Designing a minibinder against a rubrerythrin diiron-binding domain

The target, from a bacterial rubrerythrin diiron-binding domain-containing protein, has this sequence: MNLQKIYEYALQREQEGYQFFKTNADKATHAAAAGVFRKLADEELMHIKYIKNLIESLGDESGTSGALLEGDSWFEDRARKEFLNQTLIESMIPDVSVLRTAYLIEHDLFSFYEMAAAKSDGKAQTAFQQLAKWEQGHEAFFKELHDKVFEEYTQMPWGG

The starting binder, 82 residues long, has this one: QNVSDEDFDDILEELILRQLRRWFRRLQYYRREFRRIDRRAPGRGDSRAARRLRFLQEQIARVMANIARILLSIASFLISSR

Here is the predicted structure of the unmutated complex.
Amino acid sequence: MNLQKIYEYALQREQEGYQFFKTNADKATHAAAAGVFRKLADEELMHIKYIKNLIESLGDESGTSGALLEGDSWFEDRARKEFLNQTLIESMIPDVSVLRTAYLIEHDLFSFYEMAAAKSDGKAQTAFQQLAKWEQGHEAFFKELHDKVFEEYTQMPWGG
Amino acid sequence: QNVSDEDFDDILEELILRQLRRWFRRLQYYRREFRRIDRRAPGRGDSRAARRLRFLQEQIARVMANIARILLSIASFLISSR
Repeated sequence: MNLQKIYEYALQREQEGYQFFKTNADKATHAAAAGVFRKLADEELMHIKYIKNLIESLGDESGTSGALLEGDSWFEDRARKEFLNQTLIESMIPDVSVLRTAYLIEHDLFSFYEMAAAKSDGKAQTAFQQLAKWEQGHEAFFKELHDKVFEEYTQMPWGG
Repeated sequence: QNVSDEDFDDILEELILRQLRRWFRRLQYYRREFRRIDRRAPGRGDSRAARRLRFLQEQIARVMANIARILLSIASFLISSR
């Protein structure tokens, strides 16, 4: 029951993340920017499916859903380097505020799953560790993209 | 020695409260940065400061929306826990 509540809370947060990326994909004026947000929306759908399978399997002592996906995220280091180029960075200057929010959302999900894993054991711990790993990859991508775009977006002429 | 549903409810509550503390710290940081830049921006002609202030206003609004969504989730779970 309470593990189900934790999974249901996580599912709600992932659904909100999906909607955020989908909305920004639809609003993006540059194809490269729309492509990045669309890829992230697709990744959030994978996380949603994974969590739904975890909820469905709570009554199953065998402990493994045959439908669980172990996603190979395109946010691995090689794929990240292929997407982080100067053309993308320049095209996303109008989206810098969205990129900051994306980074913060991914960091928040990572932090939630990391702590949930620390408080869990067995299959639940493994599930939270996998979710944390996926969100860490998303966080790393958005942090690097955000920092590069932000550096170009604004320079503070007044020092603090 | 039965691990109760209340034990897992306490864990979820702790996780959510840690989330809220992080978002509130972010809100406080952004508000301080906004005030710092706003005090130092001379007149209306500083387009770099204006862009930075708009960025911070957008972030403040989004952080506040996230806090509100988390608070609504807490209310929903408390009602459904009965």

The site is mostly helical. Binder helix 1 runs past target N2, I6 and Y9 and along the stretch from R100 to K119, while helix 2 meets V96 to T101, Y153 and the area around Y9. The structures are models, and every effect on binding is a computed judgment of the predicted interface, not a measurement. Each mutant is made from, and compared with, the current lead, the best design up to that point.

What does Q59D do? In helix 2, binder Q59 hydrogen-bonds to target S97 and T101 and rests against R100. The mutation is predicted to be beneficial, and this mutant becomes the current lead. D59 keeps a hydrogen bond to S97 and forms a salt bridge with R100. That charge pairing probably outweighs the lost hydrogen bonds, including one from binder Y30 to R100.

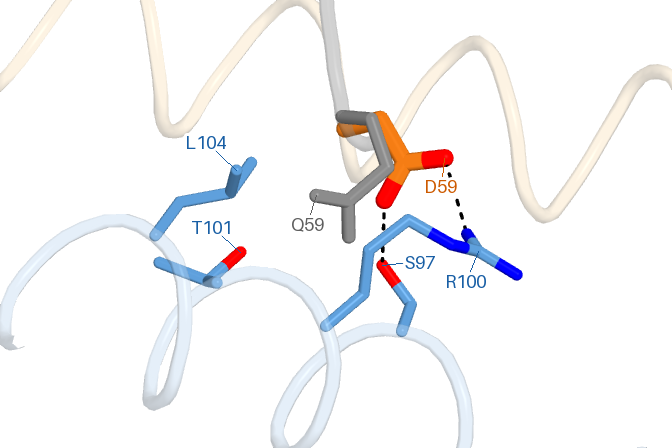
Binder Q59D beside target S97, R100, T101 and L104, with the old side chain gray, the new one orange and target residues blue. Only one of the repeated predictions is pictured each time, with dashes for its possible hydrogen bonds; the discussion ignores those that don't recur across predictions.

How do R18F and W23K fare together? In helix 1, R18 lies against target M115, while W23 covers L104 and I105 and hydrogen-bonds to D108. The pair is strongly disfavored by the calculation. F18 still meets M115, but K23 offers only a salt bridge to D108, and binder Q19 loses its packing on target Y9 and D108. Losing the ring's nonpolar cover is a plausible cause, though neither mutation is tested alone.

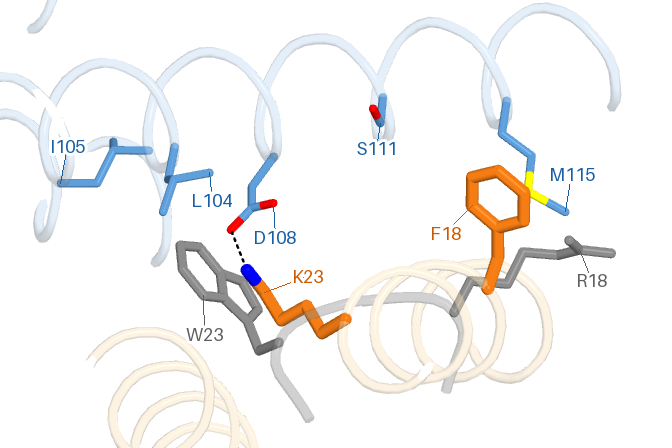
Binder W23K and R18F with target L104, I105, D108, S111 and M115.

What happens with L12F? This helix 1 leucine sits against target K5, I6 and Y9. The mutant ranks far worse. F12 keeps I6 and Y9 and reaches F112 but leaves K5, and the salt bridge from binder E14 to target K119 disappears, as does binder L15's contact with A116. The ring may be too bulky to let the helix seat properly.

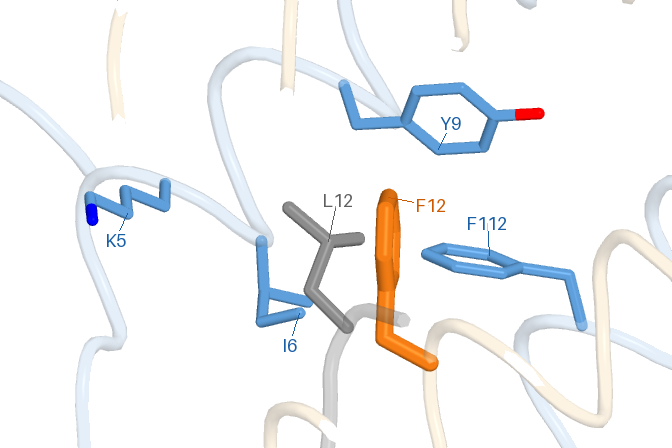
Binder L12F with target K5, I6, Y9 and F112.

What about F55Y with D59E? In helix 2, F55 touches target V96 and Y153, and D59 bonds to S97 and R100. The combination is predicted to be strongly deleterious. Y55 trades Y153 for S97, F150 and a hydrogen bond to H146, while E59 merely rests against S97 and R100. Glutamate keeps the charge, but its extra carbon may misplace the carboxylate.

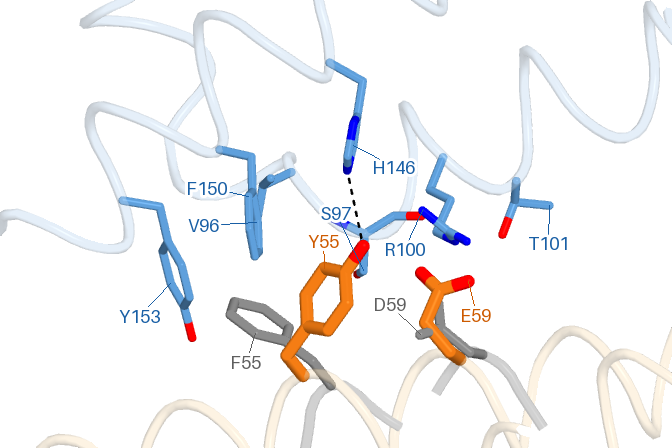
Binder F55Y and D59E with target V96, S97, R100, T101, H146, F150 and Y153.

Where do D9N and F77Y lead? D9, in helix 1, touches target N2, and F77, in helix 2, touches K5. This mutant ranks worse. The binder shifts: Y77 adds target Y9, but N9 has no lasting partner, binder L12 leaves K5 and I6, and binder E14 loses its salt bridge to K119. The displaced helix 1 may explain the decline, but either mutation could be responsible.

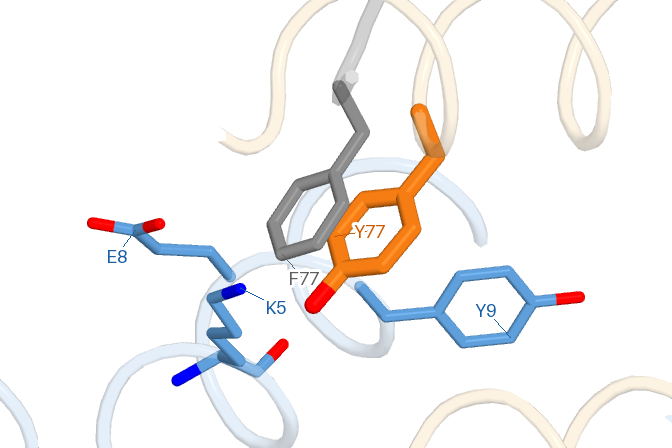
Binder F77Y with target K5, E8 and Y9.

Does N66E change anything? N66, in helix 2, only grazes target I105. The mutation is predicted to be neutral and is not kept. E66 makes fuller contact with I105 but gains no salt bridge, which may be why it adds so little.

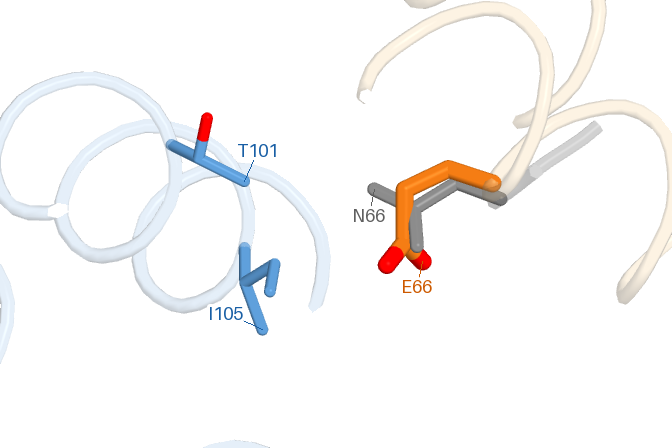
Binder N66E with target T101 and I105.

How does R18T behave alongside I70Y? Binder R18 contacts target M115, and I70, in helix 2, rests on R13. The calculation strongly disfavors the pair. Both contacts survive and Y70 adds a hydrogen bond to target Y9, but binder Q19 stops packing on Y9 and binder S73 swaps its hydrogen bond from R13 to E16. The tyrosine may crowd this area, although a cost from replacing R18 cannot be excluded.

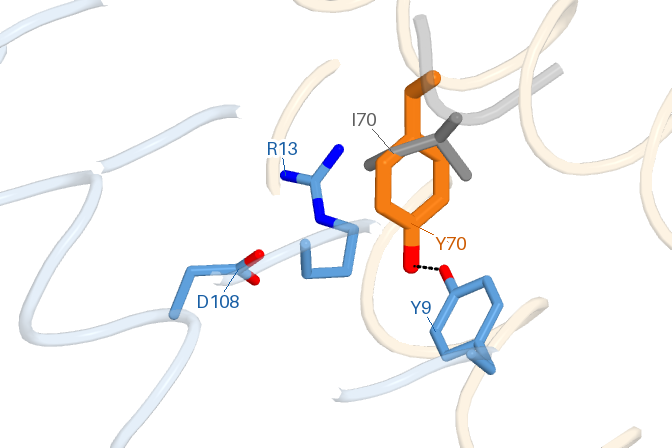
Binder I70Y with target Y9, R13 and D108.

What does F55Y do by itself? The binder's phenylalanine lies on target V96 and Y153. The mutant ranks about the same, so the current lead stays. Y55 holds both contacts and adds S97, suggesting there is room for the hydroxyl. The earlier double mutant's decline therefore probably comes from D59E, alone or in combination with the tyrosine.

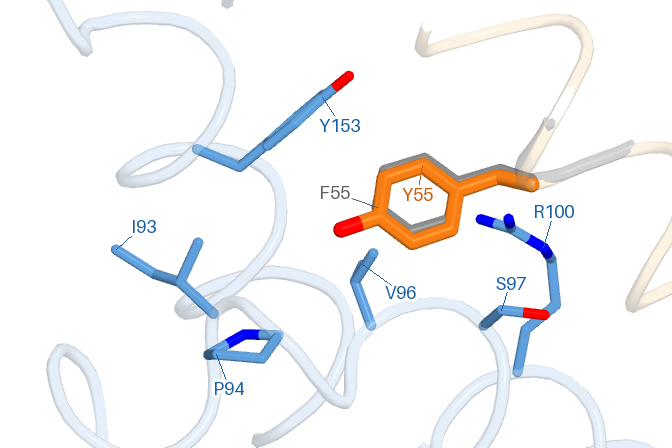
Binder F55Y with target I93, P94, V96, S97, R100 and Y153.

What follows from R26L? In helix 1, R26 lies against target L104. The mutation is predicted to be highly deleterious. L26 hardly reaches L104, and farther along the helix binder L12 loses target K5 and Y9. Leucine might seem a natural partner for leucine, but arginine's longer chain apparently spans the gap better.

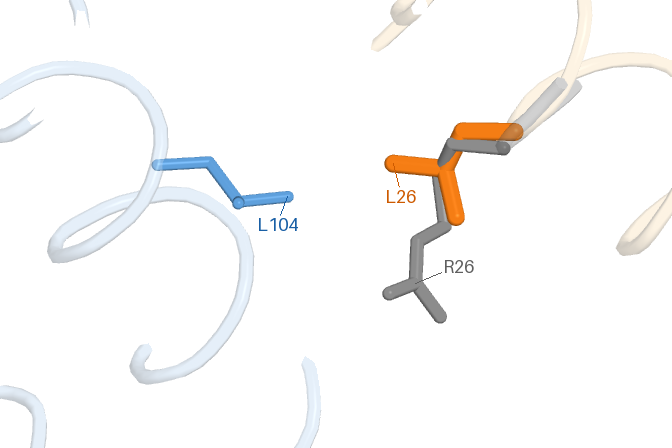
Binder R26L near target L104, with the old binder laid onto the new pose.

How do W23H and Y30D fare? Both lie in helix 1, where W23 contacts target L104, I105 and D108, and Y30 leans on R100. The mutant ranks far worse. The model cannot place this binder with confidence, so no new contacts can be read. Removing two large aromatic side chains plausibly strips away important packing, but their effects cannot be separated.

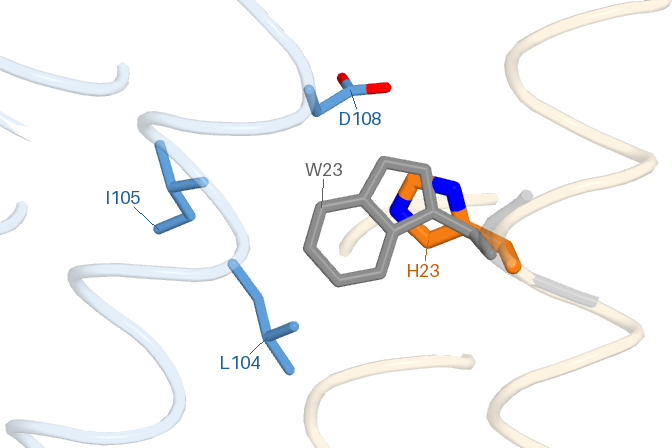
Binder W23H with target L104, I105 and D108, the mutant laid onto the earlier design's pose.

And W23T with I70N? These replace the binder's tryptophan over target L104, I105 and D108, and its isoleucine against R13. The pair is heavily disfavored by the calculation. T23 makes no consistent contact and the binder moves, with its L12 leaving target K5 and I6, even though N70 hydrogen-bonds to R13 and D108. Every mutant lacking W23 has fallen sharply, which suggests the large ring matters, although each carries a second mutation.

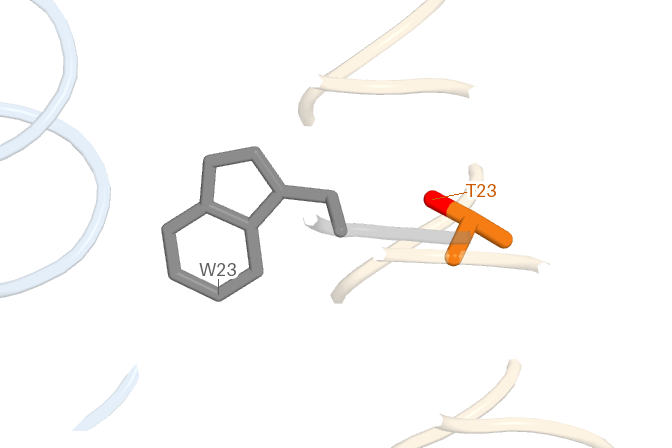
Binder W23T, with the old binder laid onto the new pose and no target residue close enough to draw.

What is the effect of S73K? In helix 2, S73 touches target Y9 and hydrogen-bonds to Q12 and R13. The mutation is predicted to be deleterious. K73 lies against Y9 and Q12 but makes neither hydrogen bond, and binder F77 loses target K5. A long, positive side chain probably suits this spot beside R13 less well than a small hydroxyl.

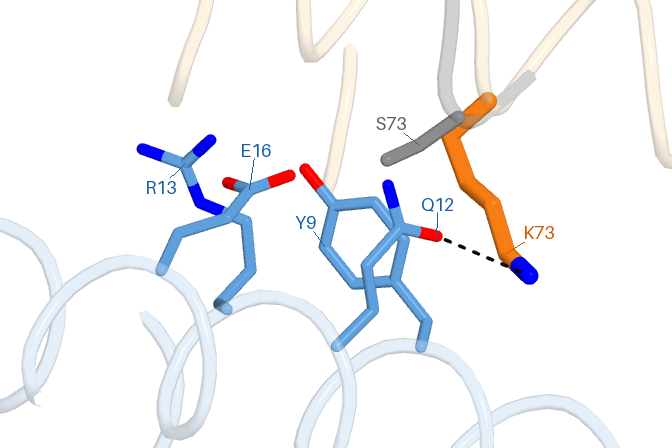
Binder S73K with target Y9, Q12, R13 and E16.

Does E33Q matter? E33, in helix 1, has no consistent contact with the target. The calculation is essentially indifferent, and the mutation is set aside. Q33 finds no partner either, so the charge here seems unimportant.

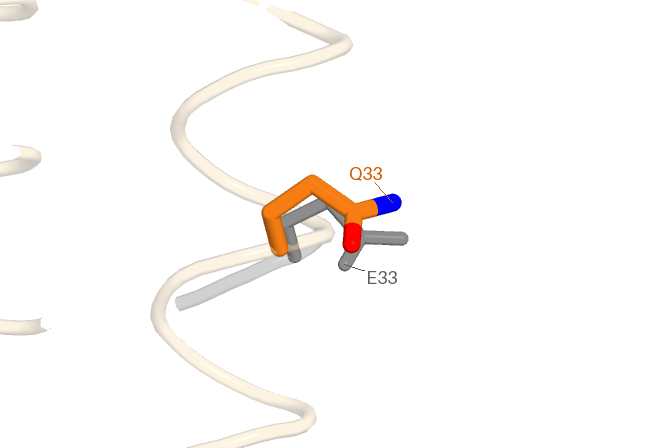
Binder E33Q, with no target residue close enough to draw.

What about R82Q? This loop residue at the binder's C-terminus has no regular target partner. The mutant ranks about level with the current lead, which is retained. Q82 also stays free, as fits a position outside the interface. Elsewhere, binder S47 gains target W158 and binder F77 loses K5, with no evident net effect.

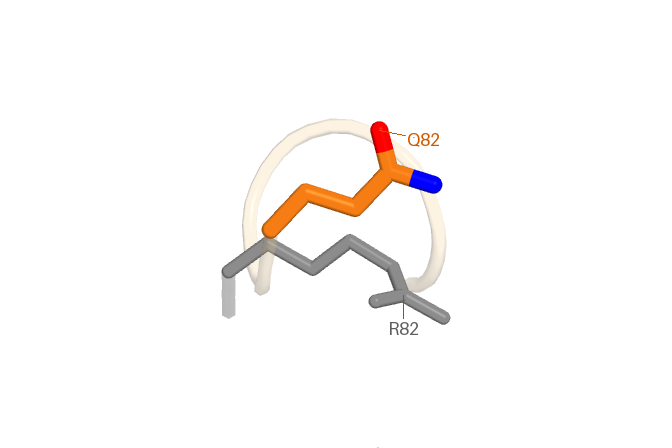
Binder R82Q, with no target residue near enough to show.

What happens when R51T accompanies F55Y? In helix 2, R51 touches target Y153 and G160, and F55 touches V96 and Y153. The pair is predicted to be neutral and is not carried forward. T51 keeps Y153, while Y55 again adds S97. Since F55Y alone is also neutral, the arginine's length and charge appear dispensable.

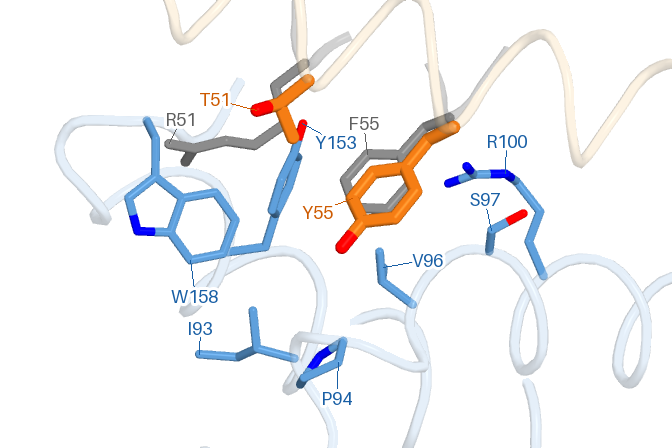
Binder F55Y and R51T with target I93, P94, V96, S97, R100, Y153 and W158.

How do F8W and I11L fare? Both sit early in helix 1. F8 touches target N2 and I6 in the starting design but has no stable contact in the current lead, while I11 rests on K119. The pair is favored by the calculation and becomes the current lead. W8 nestles among target N2, L3, I6, S120 and A124, and L11 adds I6 while keeping K119. Fuller packing between these target helices likely explains the gain, though neither mutation can be credited alone.

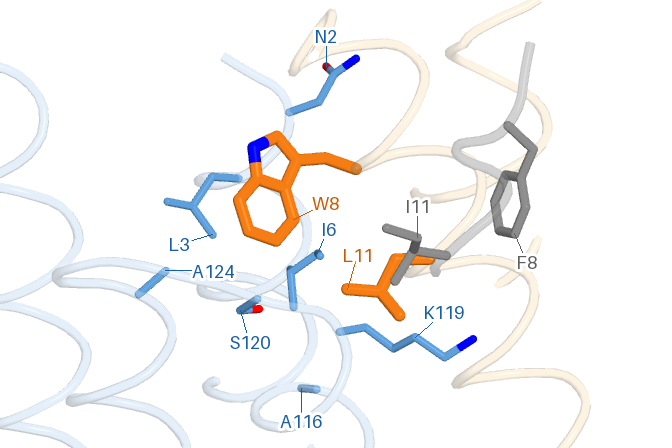
Binder F8W and I11L with target N2, L3, I6, A116, K119, S120 and A124, the old binder laid onto the new pose.

The best design overall carries F8W, I11L and Q59D. It ranks far better than the start and has a confidently predicted interface. Its sequence is: QNVSDEDWDDLLEELILRQLRRWFRRLQYYRREFRRIDRRAPGRGDSRAARRLRFLQEDIARVMANIARILLSIASFLISSR

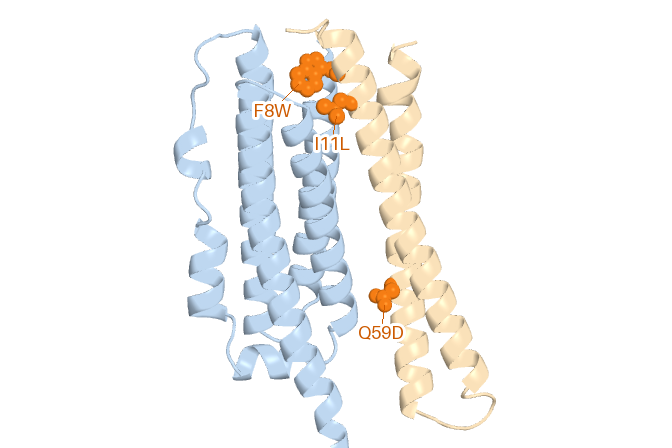
The whole final complex, with the target pale blue, the binder pale orange and side chains that differ from the start as orange spheres.

What does this target want from a binder? The predictions favor nonpolar packing along helix 1: W8 and L11 together near target I6, leucine at 12 against I6 and Y9, and a large ring at 23 over L104 and I105, with long-reaching R26 beside it. In the modelled complex, binder L15 also covers target F112, M115 and A116, binder Q19, R22 and W23 bond to target D108, and binder E14 pairs with K119. On helix 2, the predictions favor a short acidic side chain at 59, facing target S97 and R100, and serine over lysine at 73. Binder positions 33, 51, 55, 66 and 82 tolerate the substitutions tried.

The calculations argue against phenylalanine at 12 and leucine at 26 and, less directly, against glutamate at 59 and smaller replacements for W23. Mutants altering binder positions 9, 18, 30, 70 or 77 are also disfavored, but only as pairs. A new hydrogen bond or salt bridge is not enough to improve predicted binding when the surrounding packing is lost.